The starting design is a 119-residue nanobody modelled against the peroxide stress protein YaaA of Acinetobacter baumannii. Its CDR2 loop rests on a largely helical patch of the target, while CDR3 reaches across to neighbouring loops. Every structure and binding outcome described here is computed, and none is measured.

Target sequence: YSSNMYGDEIYLCNKADEYYKSVNEKKIKAEIVKPVFLDQKNGKYKVISFYAKKARGLMARFIIENQLNKAEDIKAFNTEGYYFDADNSSAKELVFKRDEQ

Starting nanobody: QVQLVESGGGLVQPGGSLRLSCAASGFTFGDYLMYWVRQAPGKGPEWLSHMFSSGSGKKYTDSVKGRFTISRDNAKNTLYLQMNSLKPDDTAVYYCVAFENGRHRREYWGQGTQVTVSS

Folding the sequences together gives this model.
């Protein structure tokens, strides 16, 4: 398995899960996280559907090109001016913001 | 404050090996992408390799792939570049670079360490 984006969610697969599968009979479970992309308009950050759709595509490319398999590493995504917003993120929801130009 | 200090450079014969170290302080590794850059005399900076904070996503430029290995020791807050099968063309100043994730996206550079490959 490789990590990839499916709809608006990221399915993270890493090699440590294969080791635990061989030691534990339970199925290996991909970690699932949701990236949220906010664009600034009139000083406020909000989801803008057109930009969010494009950002999801950019995120998918970032994950595949770098063979990423951990949420920690996805926080480095900064394509086209997006940056990770730790203060408004959770374990399941990774918020990325872009400031208006 | 982010501080990067490279060491391990020197004079080595062709075919030899060196291990460069970059001691980092003043930041949490999860906030920075770490990479190695070199600058040979009369040339612009050349990106060599980078590593994501978890240790995944290692990448190398073609000219060093198979000869150089990037690694890290989180307990020592130190980034490494193992350089094997060194060639005269590898002669350069080698820099450790930390690229800030978040909003500011600052780059921090060490002072560099000289590597000279010559008989």
């Amino acid at each position: 398995y490789s990590s990839n984006m499916y709809g608006d969610e990221i399915y993270l697969c890493n090699k440590a899960d294969e080791y635990y599968k061989s030691v534990n009979e339970k199925k290996i479970k991909a970690e699932i996280v949701k990236p949220v992309f906010l664009d600034q308009k009139n000083g406020k950050y909000k989801v803008i559907s057109f930009y969010a759709k494009k950002a999801r595509g950019l995120m998918a490319r970032f994950i595949i090109e770098n063979q990423l398999n951990k949420a920690e590493d996805i926080k480095a995504f900064n394509t086209e001016g997006y940056y990770f917003d730790a203060d408004n993120s959770s374990a399941k929801e990774l918020v990325f913001k872009r400031d208006e130009q | 404050q982010v501080q990067l200090v490279e060491s391990g450079g020197g004079l080595v014969q062709p075919g030899g090996s060196l291990r460069l170290s970059c001691a980092a302080s003043g930041f949490t590794f999860g906030d920075y992408l770490m990479y190695w850059v070199r600058q040979a005399p009369g040339k612009g900076p050349e990106w060599l390799s980078h590593m994501f904070s978890s240790g995944s996503g290692k990448k190398y430029t073609d000219s060093v792939k198979g000869r150089f290995t990037i690694s890290r020791d989180n307990a020592k807050n130190t980034l490494y570049l193992q350089m094997n099968s060194l060639k005269p063309d590898d002669t350069a100043v080698y820099y450790c670079v930390a690229f800030e994730n978040g909003r500011h996206r600052r780059e921090y550079w060490g002072q560099g360490t000289q590597v000279t490959v010559s008989s």

Residues are numbered sequentially along each chain, not by an antibody scheme. In CDR2, F52 packs against the target's F62, N66, L68, D73 and A76. Beside it, S53 hydrogen-bonds to target E72, and S54 and S56 to target D73. In CDR3, N101 lies against target A76 and R105 against N78, while R103 rests on target Y83 and forms a salt bridge with D99. Each mutant is built on, and compared with, the best design so far, called the incumbent.

## Mutant 1: G102V

One would expect G102V, in CDR3, to bind more tightly than the starting design. Valine only grazes target Y83 and F84, as glycine does, so direct contact explains little. Elsewhere, binder H50 gains a hydrogen bond to target N66 and S54 engages E72, while R105 leaves N78. Valine may act by restricting the loop's flexibility, and it is carried forward.

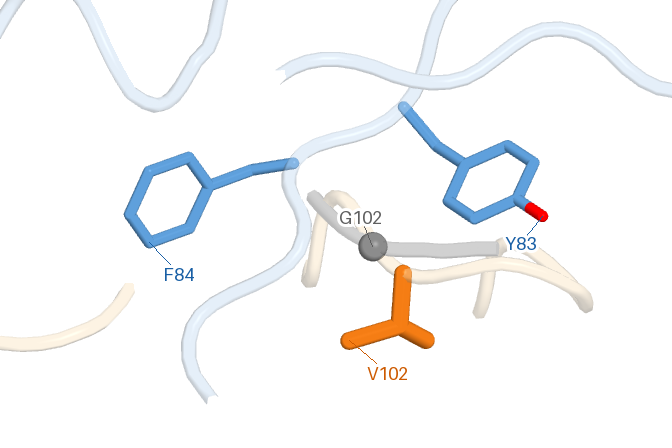
G102V beside target Y83 and F84, with the old side chain gray, the new one orange and target residues blue. Each close-up shows one of several predicted models, with close polar atoms joined by dashes; only those that persist from model to model count as bonds in the text.

## Mutant 2: G57Y

The predicted outcome of G57Y, in CDR2, is a loss of binding. The glycine sits just within reach of target N66 and L68, whereas the tyrosine mutant cannot be placed with confidence. There may be too little room for a ring, and the incumbent stands.

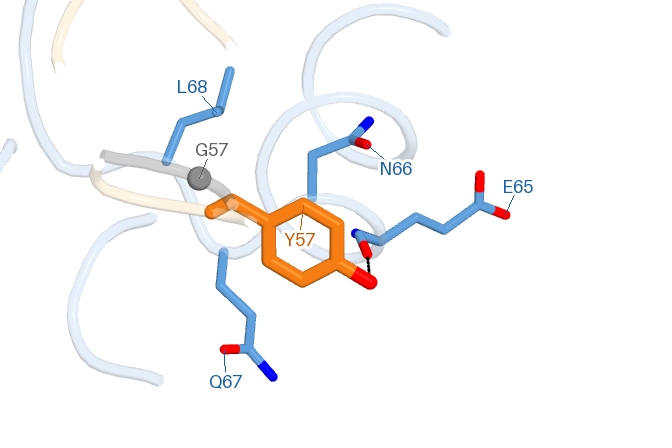
G57Y with target E65, N66, Q67 and L68.

## Mutant 3: F52Q and F99Y

According to the prediction, F52Q with F99Y binds far worse than the incumbent. No reliable pose emerges. Glutamine removes the ring nestled among target F62, L68 and A76, while tyrosine adds a hydroxyl to the CDR3 residue lying on target N78. The lost hydrophobic packing is a plausible cause, though not an isolated one, and both replacements are dropped.

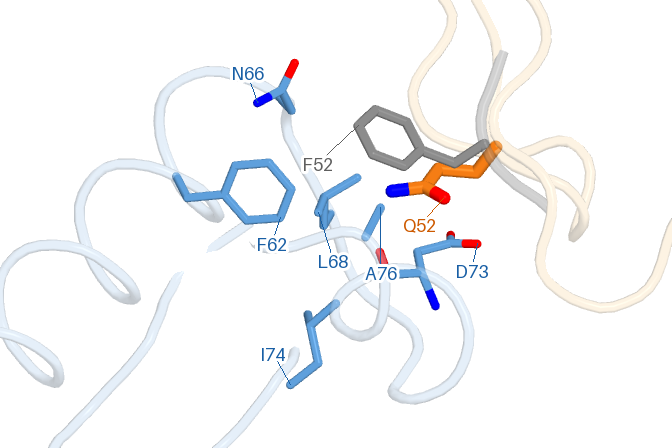
F52Q, laid onto the earlier design's pose, with target F62, N66, L68, D73, I74 and A76.

## Mutant 4: S56Y and V102T

The S56Y and V102T mutant is expected to bind about as tightly as the incumbent. Y56 trades serine's hydrogen bond to target D73 for packing on N69 and K70. T102, shaped like valine, stays at the fringe of target Y83 and F84, and binder R105 gains a bond to the Y82 backbone. Gains and losses may cancel, and neither replacement is kept.

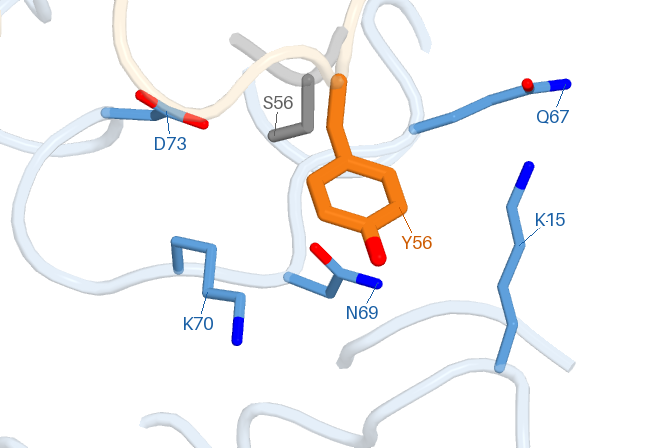
S56Y with target K15, Q67, N69, K70 and D73.

## Mutant 5: S53N and S56D

For S53N with S56D, the computed outcome is essentially no change. N53 keeps a backbone hydrogen bond to target D73, but its side chain bonds to E72 instead of D73. D56 gives up serine's bond to D73 and forms a salt bridge with target K70. Its negative charge also lies close to D73, which may offset the attraction. The incumbent remains.

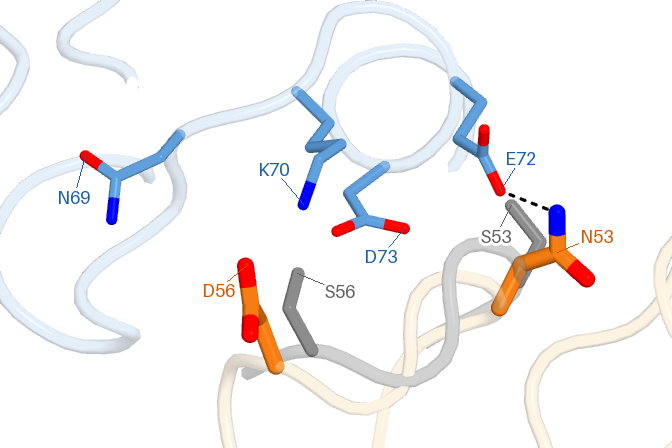
S53N and S56D with target N69, K70, E72 and D73.

## Mutant 6: F52W and N101L

The prediction has F52W with N101L binding far worse. The model finds no dependable placement. In the incumbent, N101 hydrogen-bonds to the backbone of target K75 and F77, which a leucine side chain cannot do. Tryptophan, meanwhile, may overfill the site occupied by F52. Either could be responsible, and both are discarded.

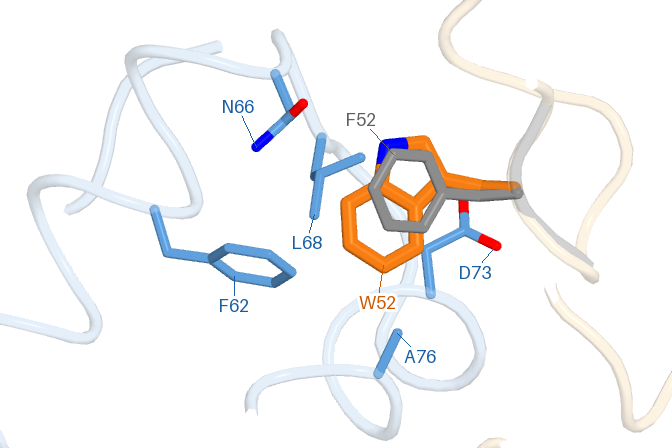
F52W, laid onto the earlier design's pose, with target F62, N66, L68, D73 and A76.

## Mutant 7: L33M and S53P

One would expect L33M with S53P to bind more tightly. In CDR1, methionine just reaches target A76, where leucine has no steady contact. Proline exchanges serine's hydrogen bonds to target D73 for packing against it, and binder H50 loses its bond to N66. These contacts hardly explain the gain, although proline may stiffen CDR2 in a suitable shape. Both replacements enter the incumbent.

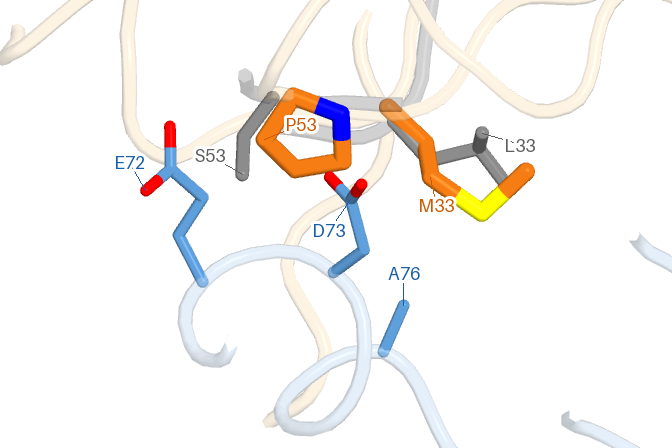
S53P and L33M with target E72, D73 and A76.

## Mutant 8: G57S and E100R

The modelled outcome of G57S with E100R is a large improvement. Serine adds a hydrogen bond to the target's N66 backbone with little extra bulk. R100, in CDR3, skims target F84 and A86, where glutamate has no lasting contact. Binder S56 also bonds to target N69 and K59 to the E65 backbone, while N101 loses its bond to K75 and packs on N78. The extended CDR2 network may be what helps, but the credit cannot be divided. Both are retained.

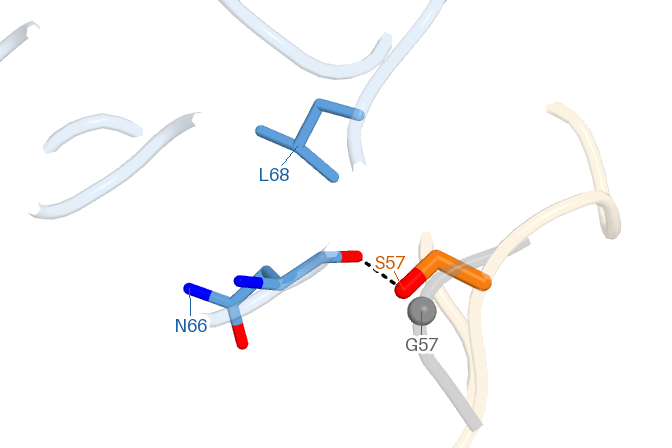
G57S with target N66 and L68.

## Mutant 9: F52S and S54R

According to the prediction, F52S with S54R binds far worse. Its pose is uncertain. Serine cannot fill the space left by phenylalanine, and arginine puts a long, positive side chain beside target K70, in place of a hydroxyl bonded to D73. Both could disrupt CDR2, and neither is adopted.

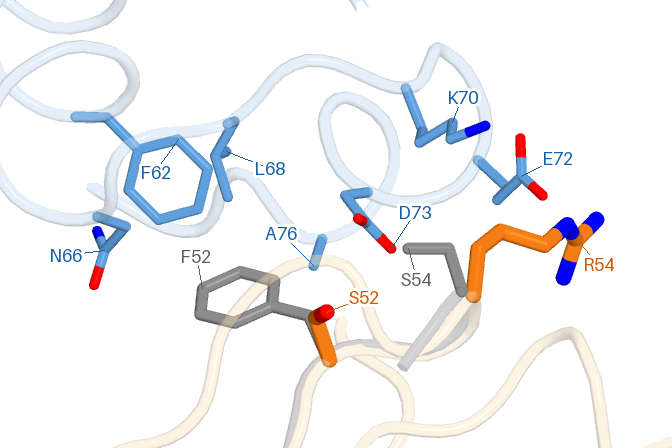
F52S and S54R, laid onto the earlier design's pose, with target F62, N66, L68, K70, E72, D73 and A76.

## Mutant 10: S57Q and N101W

The S57Q and N101W mutant is expected to bind far more weakly. Q57 shifts its hydrogen bond from the backbone of target N66 to that of Q67, and packs on Q67 and L68. W101 keeps only its contact with target N78, losing the packing on Y83 and the bonds to the backbone of F77, Y82 and F84. Binder M33 also leaves A76. The dismantled network at 101 is the likelier cause, and the incumbent holds.

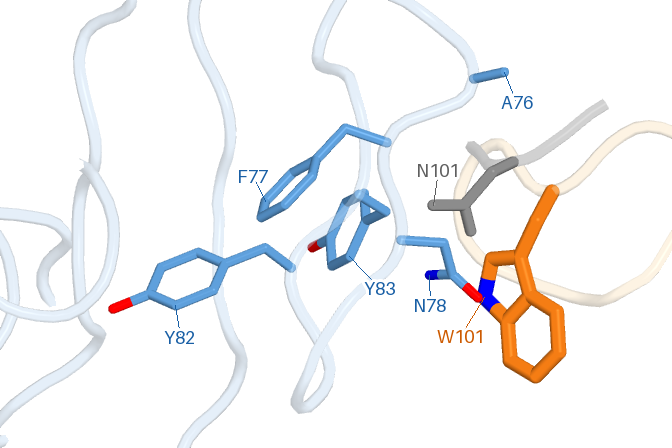
N101W with target A76, F77, N78, Y82 and Y83.

## Mutant 11: P53Q and V102I

P53Q with V102I leaves predicted binding about the same. Q53 still lies against target E72, and a backbone hydrogen bond to D73 replaces proline's packing there. Isoleucine, like valine, only brushes target Y83 and F84. Neither position seems closely confined, and the pair is not kept.

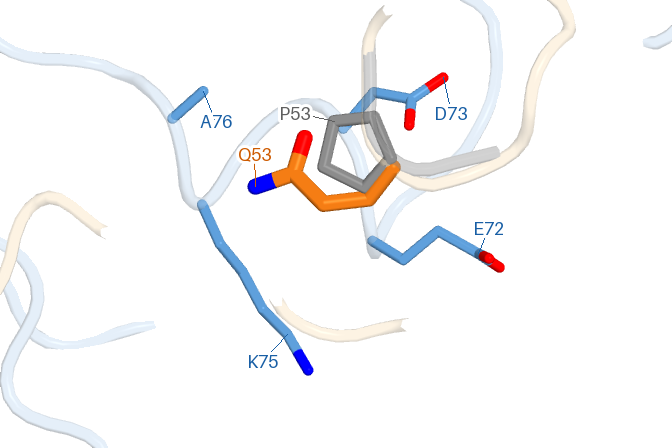
P53Q with target E72, D73, K75 and A76.

## Mutant 12: F52Y and R103S

By the prediction, F52Y with R103S binds far worse. Tyrosine preserves the phenylalanine's contacts and adds a hydrogen bond to target N66. S103 still touches target Y83 but loses the salt bridge to D99. Burying a hydroxyl at 52 may be costly, or serine may cover Y83 too poorly, but the contacts do not settle the matter. Both are set aside.

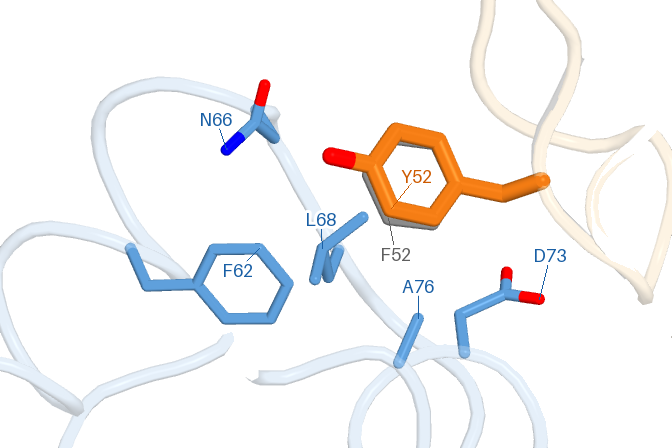
F52Y with target F62, N66, L68, D73 and A76.

## Mutant 13: S54T and V102Y

One would expect S54T with V102Y to bind about as tightly as the incumbent. Threonine retains a hydroxyl and serine's hydrogen bonds to target D73, and now packs against that residue too. Y102 settles on target F84 and A86, yet the added contact brings no evident benefit. The incumbent is unchanged.

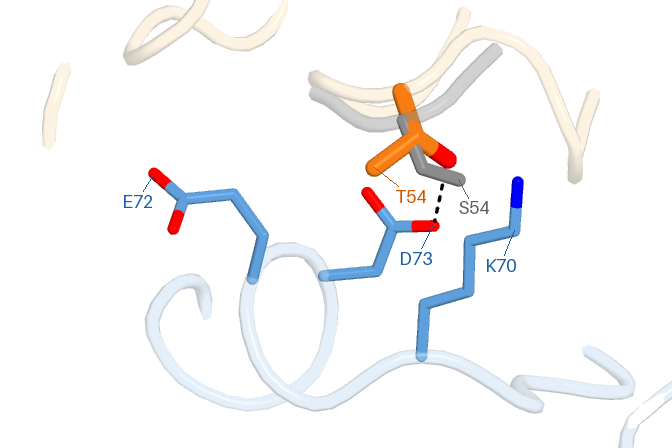
S54T with target K70, E72 and D73.

## Mutant 14: P53L

The computed outcome of P53L is no appreciable change. Leucine packs on target E72 and K75 rather than E72 and D73, and its backbone amide, which can donate a hydrogen bond as proline's cannot, bonds to D73. Proline is thus apparently not essential, though it stays.

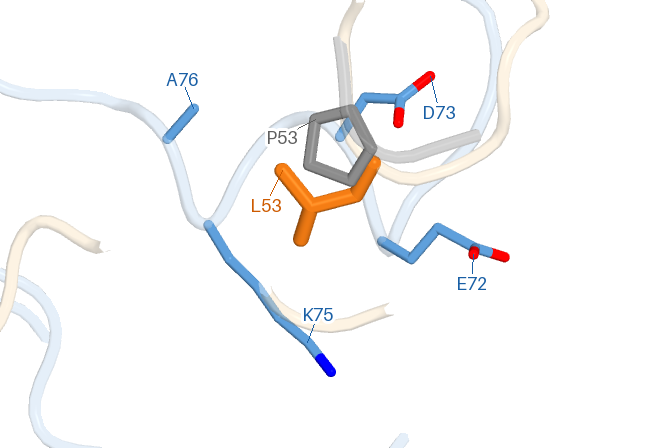
P53L with target E72, D73, K75 and A76.

## Mutant 15: R103Q and E107L

According to the prediction, R103Q with E107L binds better. Glutamine gives up the salt bridge to target D99 but keeps the packing on Y83 and adds a hydrogen bond to it. Binder R105 now rests on Y83 as well. Position 107, in CDR3, has no steady target contact as either residue, so any effect there is presumably indirect. Engaging Y83 may matter more than pairing with D99, and both replacements are carried forward.

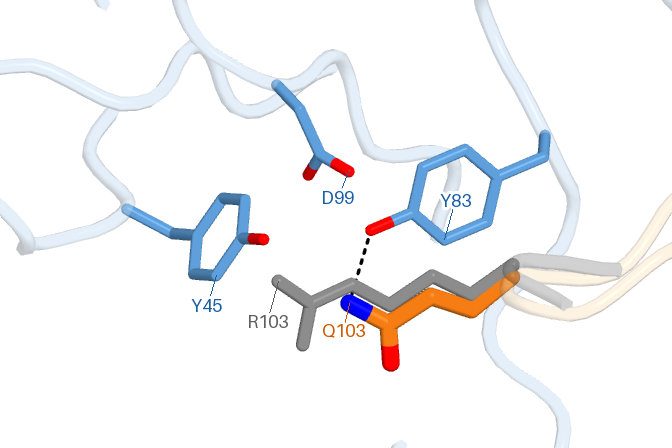
R103Q with target Y45, Y83 and D99.

## Mutant 16: S54Q and R100K

The S54Q and R100K mutant is expected to bind far more weakly. Q54 keeps the backbone hydrogen bond to target D73 but loses the side-chain one, and K100 lacks arginine's faint contact with target A86. The pose shifts, breaking the bonds from binder N101 to the Y82 backbone and from Q103 to Y83. Glutamine may be too long to fit as serine does, though lysine could contribute. Neither is kept.

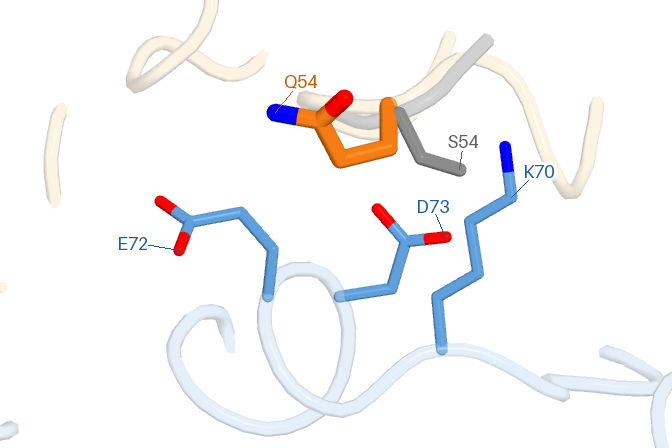
S54Q with target K70, E72 and D73.

## Mutant 17: S57Y and N101F

The predicted outcome of S57Y with N101F is a large loss. No pose can be assigned confidently. Both replacements put rings where compact polar side chains bond to the target backbone, S57 at N66 and N101 at F77 and Y82. Each echoes an earlier unfavorable mutant, and the incumbent stands.

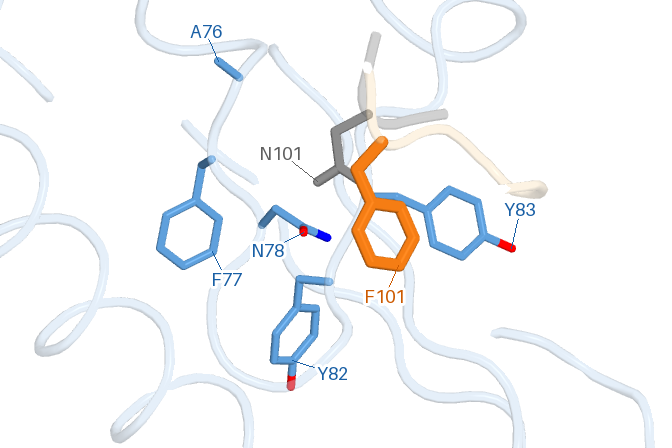
N101F with target A76, F77, N78, Y82 and Y83.

## The resulting design

The best design is mutant 15, which carries L33M, S53P, G57S, E100R, G102V, R103Q and E107L. It is predicted to bind far better than the starting nanobody, and its interface is modelled with confidence.

Final sequence: QVQLVESGGGLVQPGGSLRLSCAASGFTFGDYMMYWVRQAPGKGPEWLSHMFPSGSSKKYTDSVKGRFTISRDNAKNTLYLQMNSLKPDDTAVYYCVAFRNVQHRRLYWGQGTQVTVSS

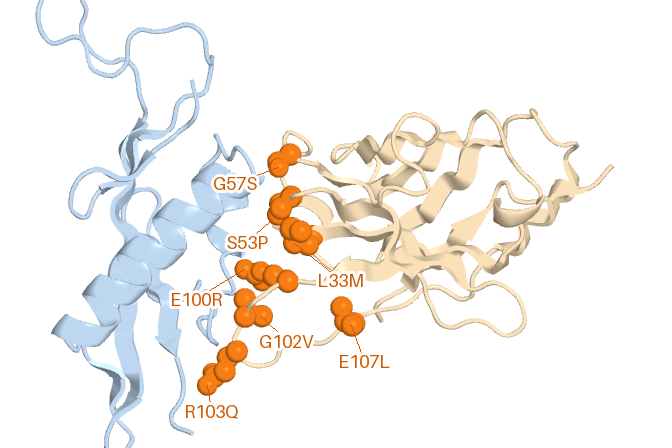
The final complex, with the target pale blue, the binder pale orange and side chains that differ from the start as orange spheres.

The predictions favor a binder that holds two parts of YaaA. On the helical patch, they favor phenylalanine at 52 against target F62, L68 and A76, a small hydroxyl-bearing residue at 54 for D73, and serine at 57 for the N66 backbone. On the adjoining loop, they favor asparagine at 101 to bond with the backbone of target F77, Y82 and F84, and glutamine at 103 against Y83, with no apparent need for a salt bridge to D99.

Binder positions 53, 56 and 102 accept varied side chains, although valine outperforms glycine at 102. The changes to avoid are a tyrosine at 57, long side chains at 54, hydrophobic residues at 101 and any departure from F52. Only the first of these is tested alone, so the others remain inferences from paired replacements.